# Designing an antibody Fv against an Aha1-like domain

The target is an Activator of Hsp90 ATPase homologue 1/2-like C-terminal domain-containing protein from the Bacteroidota/Chlorobiota group.

Target sequence: MSDSIKLTATIPVTPKVVYNAWLNKDEHSAFTKSKAEITKQLHSNFSAFDGYITGRIELLHMNKRIFLTWRTTDFTEDQPDSNVELFFHKVAKGTKIELIHSNLPEGTADKYKKEWKDNYFNLLKAYFGNK

Starting Fv, numbered sequentially along each chain: VH: EVQLVQSGAEVKKPGASVKVSCKASGYNLKFLQLYWVRQAPGQGLEWIGEIKVKDFKTNFNEKFKSRATLTVDTSTSTAYLELSSLRSEDTAVYYCARGDDMAYWGQGTLVTVSS VL: DIQMTQSPSSLSASVGDRVTITCKASQNVRRRLAWFQQKPGKAPKGLIRSKNILLSGVPSRFSGSGSGTDFTLTISSLQPEDFATYYCQQNYNGTLTFGQGTKVEIK

The two are predicted to dock like this:
Amino acid sequence: MSDSIKLTATIPVTPKVVYNAWLNKDEHSAFTKSKAEITKQLHSNFSAFDGYITGRIELLHMNKRIFLTWRTTDFTEDQPDSNVELFFHKVAKGTKIELIHSNLPEGTADKYKKEWKDNYFNLLKAYFGNK
Amino acid sequence: EVQLVQSGAEVKKPGASVKVSCKASGYNLKFLQLYWVRQAPGQGLEWIGEIKVKDFKTNFNEKFKSRATLTVDTSTSTAYLELSSLRSEDTAVYYCARGDDMAYWGQGTLVTVSS
Amino acid sequence: DIQMTQSPSSLSASVGDRVTITCKASQNVRRRLAWFQQKPGKAPKGLIRSKNILLSGVPSRFSGSGSGTDFTLTISSLQPEDFATYYCQQNYNGTLTFGQGTKVEIK
Repeated sequence: MSDSIKLTATIPVTPKVVYNAWLNKDEHSAFTKSKAEITKQLHSNFSAFDGYITGRIELLHMNKRIFLTWRTTDFTEDQPDSNVELFFHKVAKGTKIELIHSNLPEGTADKYKKEWKDNYFNLLKAYFGNK
Repeated sequence: EVQLVQSGAEVKKPGASVKVSCKASGYNLKFLQLYWVRQAPGQGLEWIGEIKVKDFKTNFNEKFKSRATLTVDTSTSTAYLELSSLRSEDTAVYYCARGDDMAYWGQGTLVTVSS
Repeated sequence: DIQMTQSPSSLSASVGDRVTITCKASQNVRRRLAWFQQKPGKAPKGLIRSKNILLSGVPSRFSGSGSGTDFTLTISSLQPEDFATYYCQQNYNGTLTFGQGTKVEIK
């Protein structure tokens, strides 16, 4: 059996701003305060947190949706990549990011849910919260 | 600005220990993995071991497991390799490298072991 | 213990040549194969991870290919700055070993 996660967070900038920040290596590195390599290119490989996270971009819907494969160095060699969908919904206070993270290794949902909150959503709120 | 800055060259006698430092740039390093590799004069690259910052878990080449110690001081973002019971064949340049892809390497630290 | 054997151990080539270096693992290492470049007196530099993924800042003339035991680094059009020693490296399942290196020299 595999695990899945569904989370939301509200970020105080437009979908265009946060979508493009995610897909830009310099901005992604800045808001995570760690090395990321990513380009806005379909079927391109990406990494974040000095290679802790790696994957491939499988779908880009401008300013609305990113679909990517995703794994960490904690995955075993026999475990397949998981799948991440990010939806960027325009709302009054900015952008509601909806995360659907599926096909995770069994028993790992709570671990990665905490990592998403600590290492992405809280950092994005801090990065954009003063501008 | 991905950088690893290593300590300076060392001259040691057989039987002594050496401790090489490797300072990592950045400030959100909790998922960083650091590797240690050496290169004897005129020779290829040899993996010594690795350490993960998040849990300090280490993994060693069996050749070095009994003599090598890897640590990280998170307050200074500095990793250390300590190699004990030095012999002349331990003379080498010692490198640290960072990230799962080992894309970035420190400048190297020459350790010379001579009587 | 996974042994990594590179071929050739050295080669001479001219600027503009297509250069191919091979690396053979003693057992299946899946995609856990990387390539590094080292110039004399310098630290190694990463080129390719996961057999065929080019690292940031590495020129597109470098490419990797292969399967679980047999891997290839290709330089499509050799440039003056490419004269160096190249190493393959496996990092499969808790072990990490380098090939012996391939020295690429100017003809």

Nothing here is measured: every structure and every effect on binding is a model's prediction.

## The heavy-chain loops

In the heavy chain (H:), H:F31 of CDR-H1 rests against F49, Y52, E115 and N119 of the target, whose residues carry no prefix. Does H:F31L make the binder stickier in the model? No, far less sticky. No reliable binding arrangement emerges, perhaps because leucine cannot replace a flat ring against two aromatic neighbours.

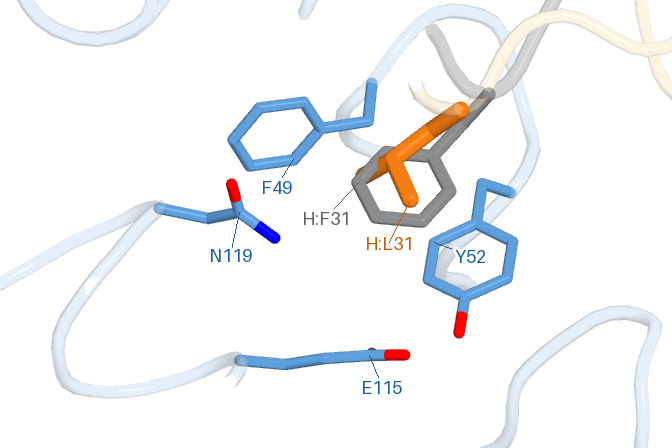
H:F31L beside F49, Y52, E115 and N119, with the old side chain gray, the new one orange and target residues blue. Throughout, dashed lines are the polar contacts of just the one model drawn; the discussion ignores those that don't recur across predictions.

Next door, H:L32 just grazes D50. Can you order H:L32Y without worrying about losing binding? No, predicted binding drops sharply. The model cannot place this candidate with confidence; tyrosine may be too bulky beside the D50 loop.

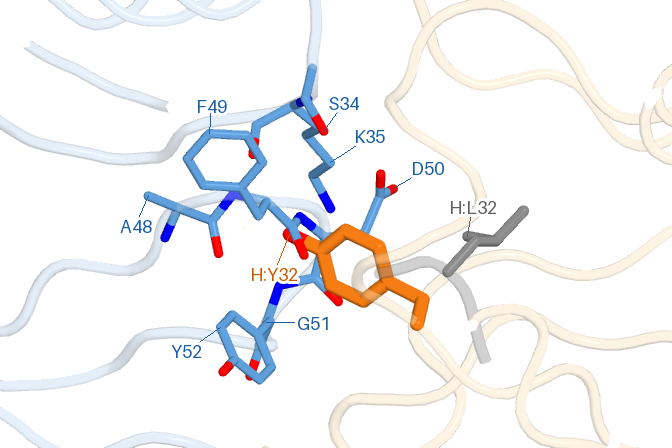
H:L32Y laid onto the parent's pose, near F49, D50 and G51.

## Both chains together

In CDR-L3 of the light chain (L:), L:Y92 leans on E77. Does L:Y92E, together with H:F31P in the F49/Y52 patch, render the binder less effective? Yes, much less, by prediction, and its position becomes uncertain. Proline removes the aromatic ring and glutamate could repel E77, so either may be responsible.

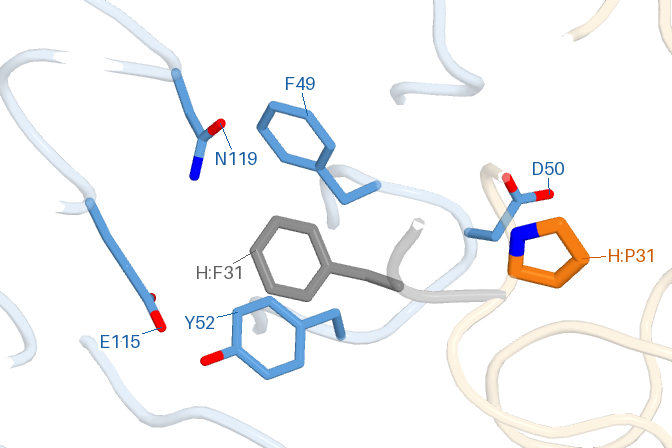
H:F31P laid onto the parent's pose, near F49, Y52, E115 and N119.

H:N28 and H:D100 make backbone hydrogen bonds with K33 and D50 respectively, while L:R32 forms a salt bridge with E77. Would H:N28P, H:D100N and L:R32Y together hurt binding? Yes, they are predicted to hurt badly, leaving no dependable complex. Proline lacks a backbone NH and tyrosine lacks arginine's charge, but the effects cannot be separated.

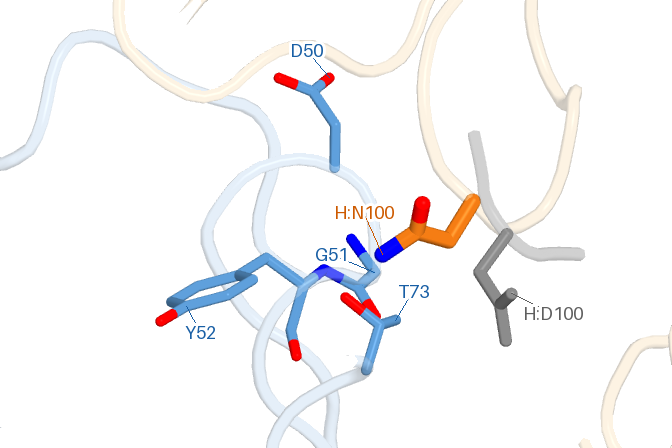
H:D100N beside D50, G51, Y52 and T73.

Framework residue L:R49 brushes N45, F46, S47 and T54, and L:Y92 meets E77. True or false: L:R49Q with L:Y92H would boost affinity. False; predicted affinity falls steeply. The model finds no convincing fit, and the light contacts of L:R49 offer little explanation.

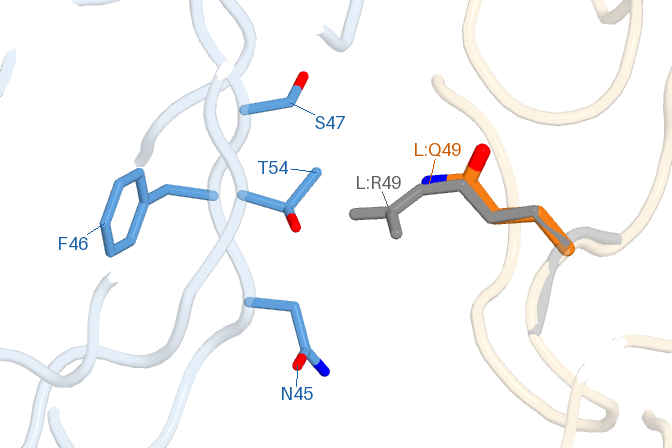
L:R49Q laid onto the parent's pose, near N45, F46, S47 and T54.

## CDR-L1 and the heavy-chain loops

L:V29, in CDR-L1, has no lasting contact with the target. Does L:V29I make the binder stickier? Yes, the model finds it stickier, and L:V29I joins the parent sequence. Isoleucine makes no steady contact either, so contacts do not explain the gain; its extra carbon might help support the loop.

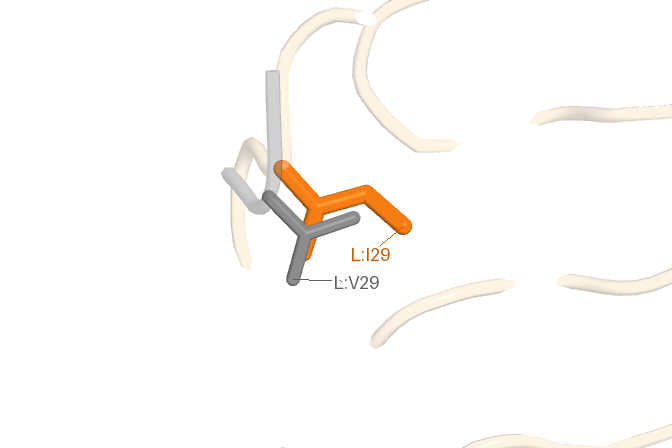
L:V29I, with no target residue close enough to draw.

Back at the F49/Y52 patch occupied by H:F31, can you safely order H:F31Y? No, binding is expected to drop heavily, and the docking becomes unreliable. Only a hydroxyl is added, which suggests a snug site where being aromatic is not enough.

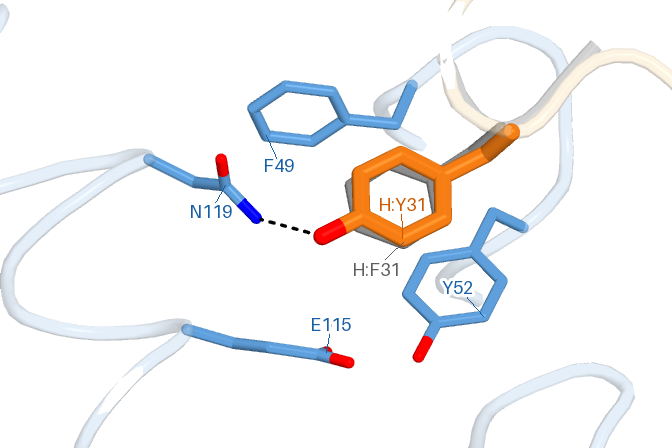
H:F31Y beside F49, Y52, E115 and N119.

In the current parent, H:L32 touches D50, H:D100 of CDR-H3 hydrogen-bonds to S47, and H:F56 makes no steady contact. Do H:L32V, H:F56G and H:D100I render the binder less effective? No, it is predicted to be about equally effective, so the parent stays. Valine still touches D50, isoleucine lies against G51 and T54, and the H:G99 backbone gains a hydrogen bond to D50. Gains and losses may cancel.

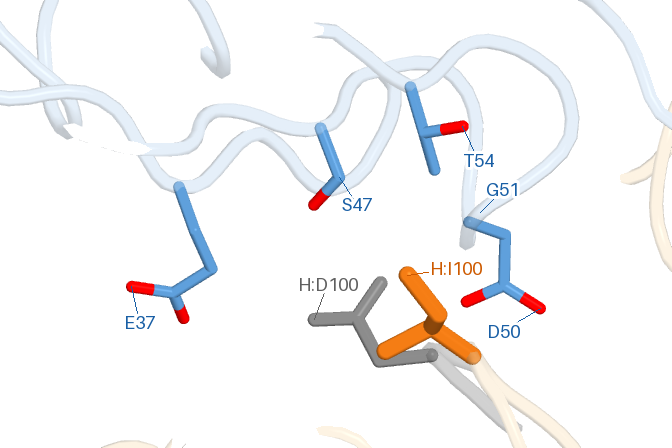
H:D100I beside S47, D50, G51 and T54.

H:N28 holds K33 and also hydrogen-bonds to the T32 backbone, whereas L:L96 has no regular target partner. Would H:N28E with L:L96I hurt binding? Yes, the pair is predicted to hurt. Glutamate keeps the K33 contacts and H:Y27 reaches K35, but the T32 bond disappears. That loss, or an indirect effect of L:L96I, could be the cause.

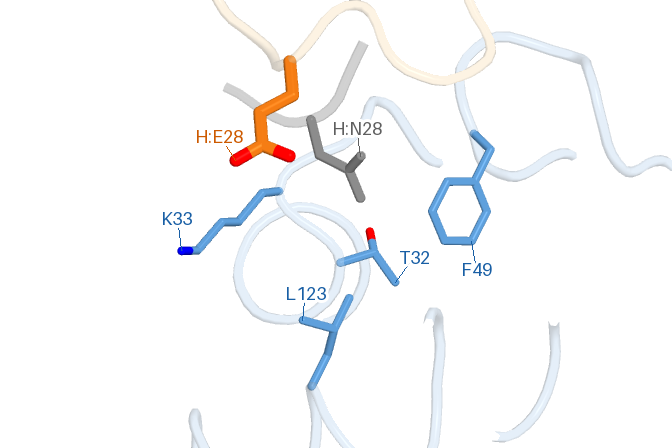
H:N28E beside T32, K33, F49 and L123.

## The faces around D50, D74 and E77

H:L32 still meets D50, H:D100 bonds to S47, and L:Y92 rests on E77. True or false: H:L32V, H:D100I and L:Y92H would boost affinity. True, computed affinity goes up, and all three enter the parent sequence.

Valine keeps D50, isoleucine covers G51 and T54, and histidine hydrogen-bonds to E77. H:G99 bonds to D50 and H:Y27 gains S29 and K35, although H:N28 lets go of T32. Removing an acid near D50 plausibly helps. The earlier candidate with both heavy-chain substitutions only broke even, so omitting H:F56G or adding L:Y92H may matter.

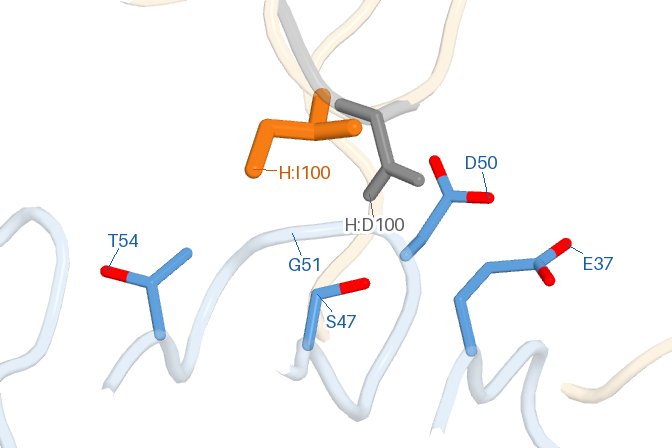
H:D100I beside E37, S47, D50, G51 and T54.

H:K54 of CDR-H2 forms a salt bridge with D74, close to the like-charged K111, while L:R49 skims N45, F46 and T54. Do H:K54R and L:R49Y make the binder stickier? Yes, stickier by prediction, and both are carried forward.

Arginine keeps D74 and adds a hydrogen bond to Y52, probably because its broad tip can serve two partners. It remains near K111. Tyrosine only brushes N45, H:I100 gains S47, and H:K52 loses its own bridge to D74. Neither substitution can take sole credit.

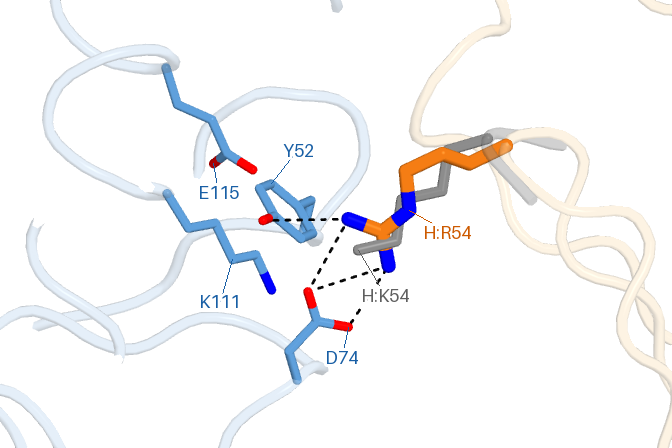
H:K54R beside Y52, D74, K111 and E115.

H:V32 now sits against D50. Can you order H:V32Y without risking binding? No, predicted binding falls sharply, with no trustworthy placement. Tyrosine has this effect in both parents, consistent with too little room for a ring.

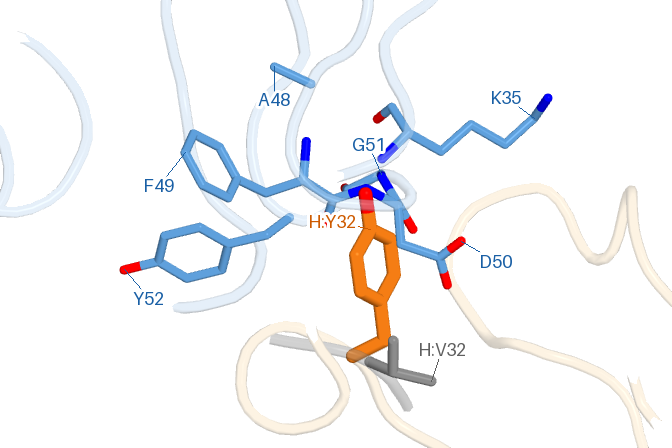
H:V32Y laid onto the parent's pose, near F49, D50 and G51.

## CDR-H1 and its partners

H:N28 now makes only its backbone bond with K33. Does H:N28E alone render the binder less effective? No, the model finds it about equally effective, and asparagine stays. Glutamate preserves that bond, which needs no particular side chain, and lies along K33. This parent has no T32 bond to lose, so the earlier decline could still reflect either that bond or L:L96I.

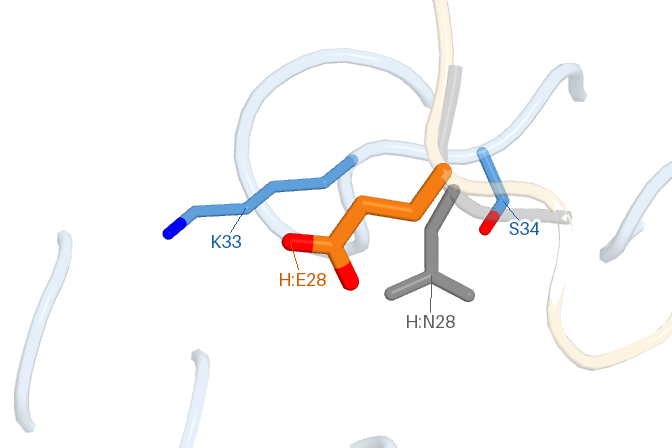
H:N28E beside K33 and S34.

H:Y27 spans S29, K33, S34 and K35, H:R54 links Y52 and D74, and L:Y49 grazes N45. Would H:Y27R, H:R54N and L:Y49F hurt binding? Yes, a large loss is predicted. H:R27 keeps only K33, and the other two new residues make no steady contact. Bonds from H:N28 to T32 and H:K52 to D74 return without rescuing the candidate. Likely causes include putting a positive charge among lysines and shortening the side chain at H:54.

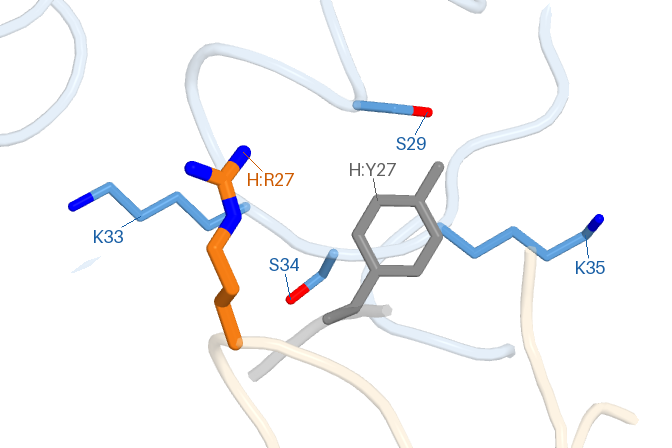
H:Y27R beside S29, K33, S34 and K35.

Alongside the H:Y27 patch around K33, H:F31 contacts F49, Y52 and N119, and H:I100 covers S47, G51 and T54. True or false: H:Y27N, H:F31I and H:I100F would boost affinity. False; modelled affinity plunges, and no clear binding mode remains. Losing H:F31 could suffice, given the earlier results, though the smaller H:N27 and bulkier H:F100 may contribute.

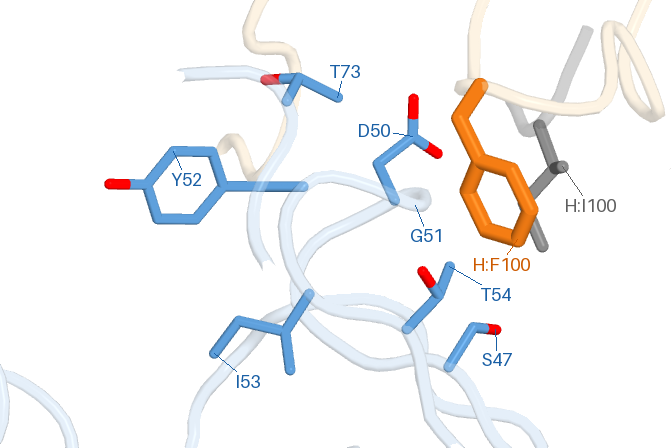
H:I100F laid onto the parent's pose, near S47, D50, G51 and T54.

## CDR-L3, CDR-H2 and CDR-H3

L:H92 hydrogen-bonds to E77. Does reverting it with L:H92Y make the binder stickier? No, it is predicted to be about equally sticky, so histidine stays. Tyrosine leans on E77 instead, and the L:N93 backbone loses its bond to E77. Either ring seems acceptable, suggesting that histidine did not drive the earlier gain by itself.

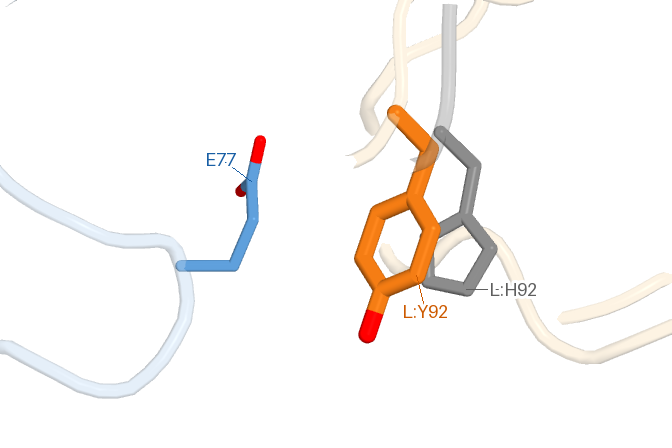
L:H92Y beside E77.

H:R54 engages Y52 and D74, and H:I100 lies over S47, G51 and T54. Can you order H:R54K with H:I100S without losing binding? No, binding is expected to drop steeply.

Lysine keeps D74 but loses Y52, and serine trades nonpolar contact for hydrogen bonds to the D50 and G51 backbones. H:K52 regains D74, but the H:G99 bond to D50 and the H:V2 contact with K35 vanish, and L:R32 nears the like-charged R71. The new polar bonds apparently cannot offset these changes, though neither substitution is isolated.

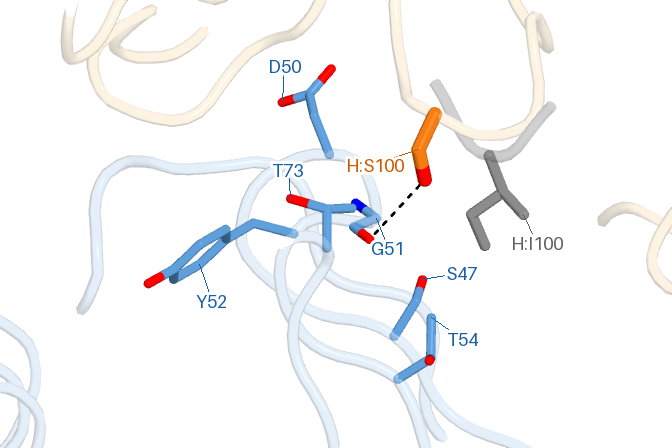
H:I100S beside S47, D50, G51 and T54.

## What this target wants

The best design carries H:L32V, H:K54R, H:D100I, L:V29I, L:R49Y and L:Y92H. It is predicted to bind far better than the starting Fv, with a confidently modelled interface.

Final sequence: VH: EVQLVQSGAEVKKPGASVKVSCKASGYNLKFVQLYWVRQAPGQGLEWIGEIKVRDFKTNFNEKFKSRATLTVDTSTSTAYLELSSLRSEDTAVYYCARGIDMAYWGQGTLVTVSS VL: DIQMTQSPSSLSASVGDRVTITCKASQNIRRRLAWFQQKPGKAPKGLIYSKNILLSGVPSRFSGSGSGTDFTLTISSLQPEDFATYYCQQNHNGTLTFGQGTKVEIK

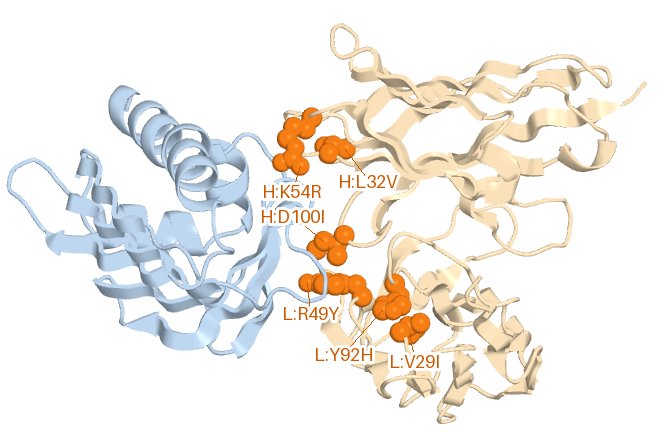
The final complex, with the target pale blue, the binder pale orange and side chains that differ from the start as orange spheres.

The predictions most clearly favor phenylalanine at H:31, against F49, Y52 and N119, and a compact aliphatic residue at H:32, beside D50. They also favor isoleucine at L:29, away from the target.

On evidence from combined substitutions, they favor isoleucine at H:100 over S47, G51 and T54, arginine at H:54 for Y52 and D74, and tyrosine at H:27 along K33 to K35. Tyrosine at L:49 accompanies a gain but makes little contact.

The best model also pairs target acids with arginines: H:R98 with D50, L:R32 with E77 and L:R30 with D78. None of these is tested alone. There is latitude at H:28, which accepts asparagine or glutamate in the final design, and at L:92, which accepts histidine or tyrosine.

The predictions argue against replacing H:F31, even with tyrosine, and against tyrosine at H:32. More tentatively, they discourage proline in CDR-H1, a positive charge at H:27, an acid facing E77, and giving up the H:R54 and H:I100 contacts.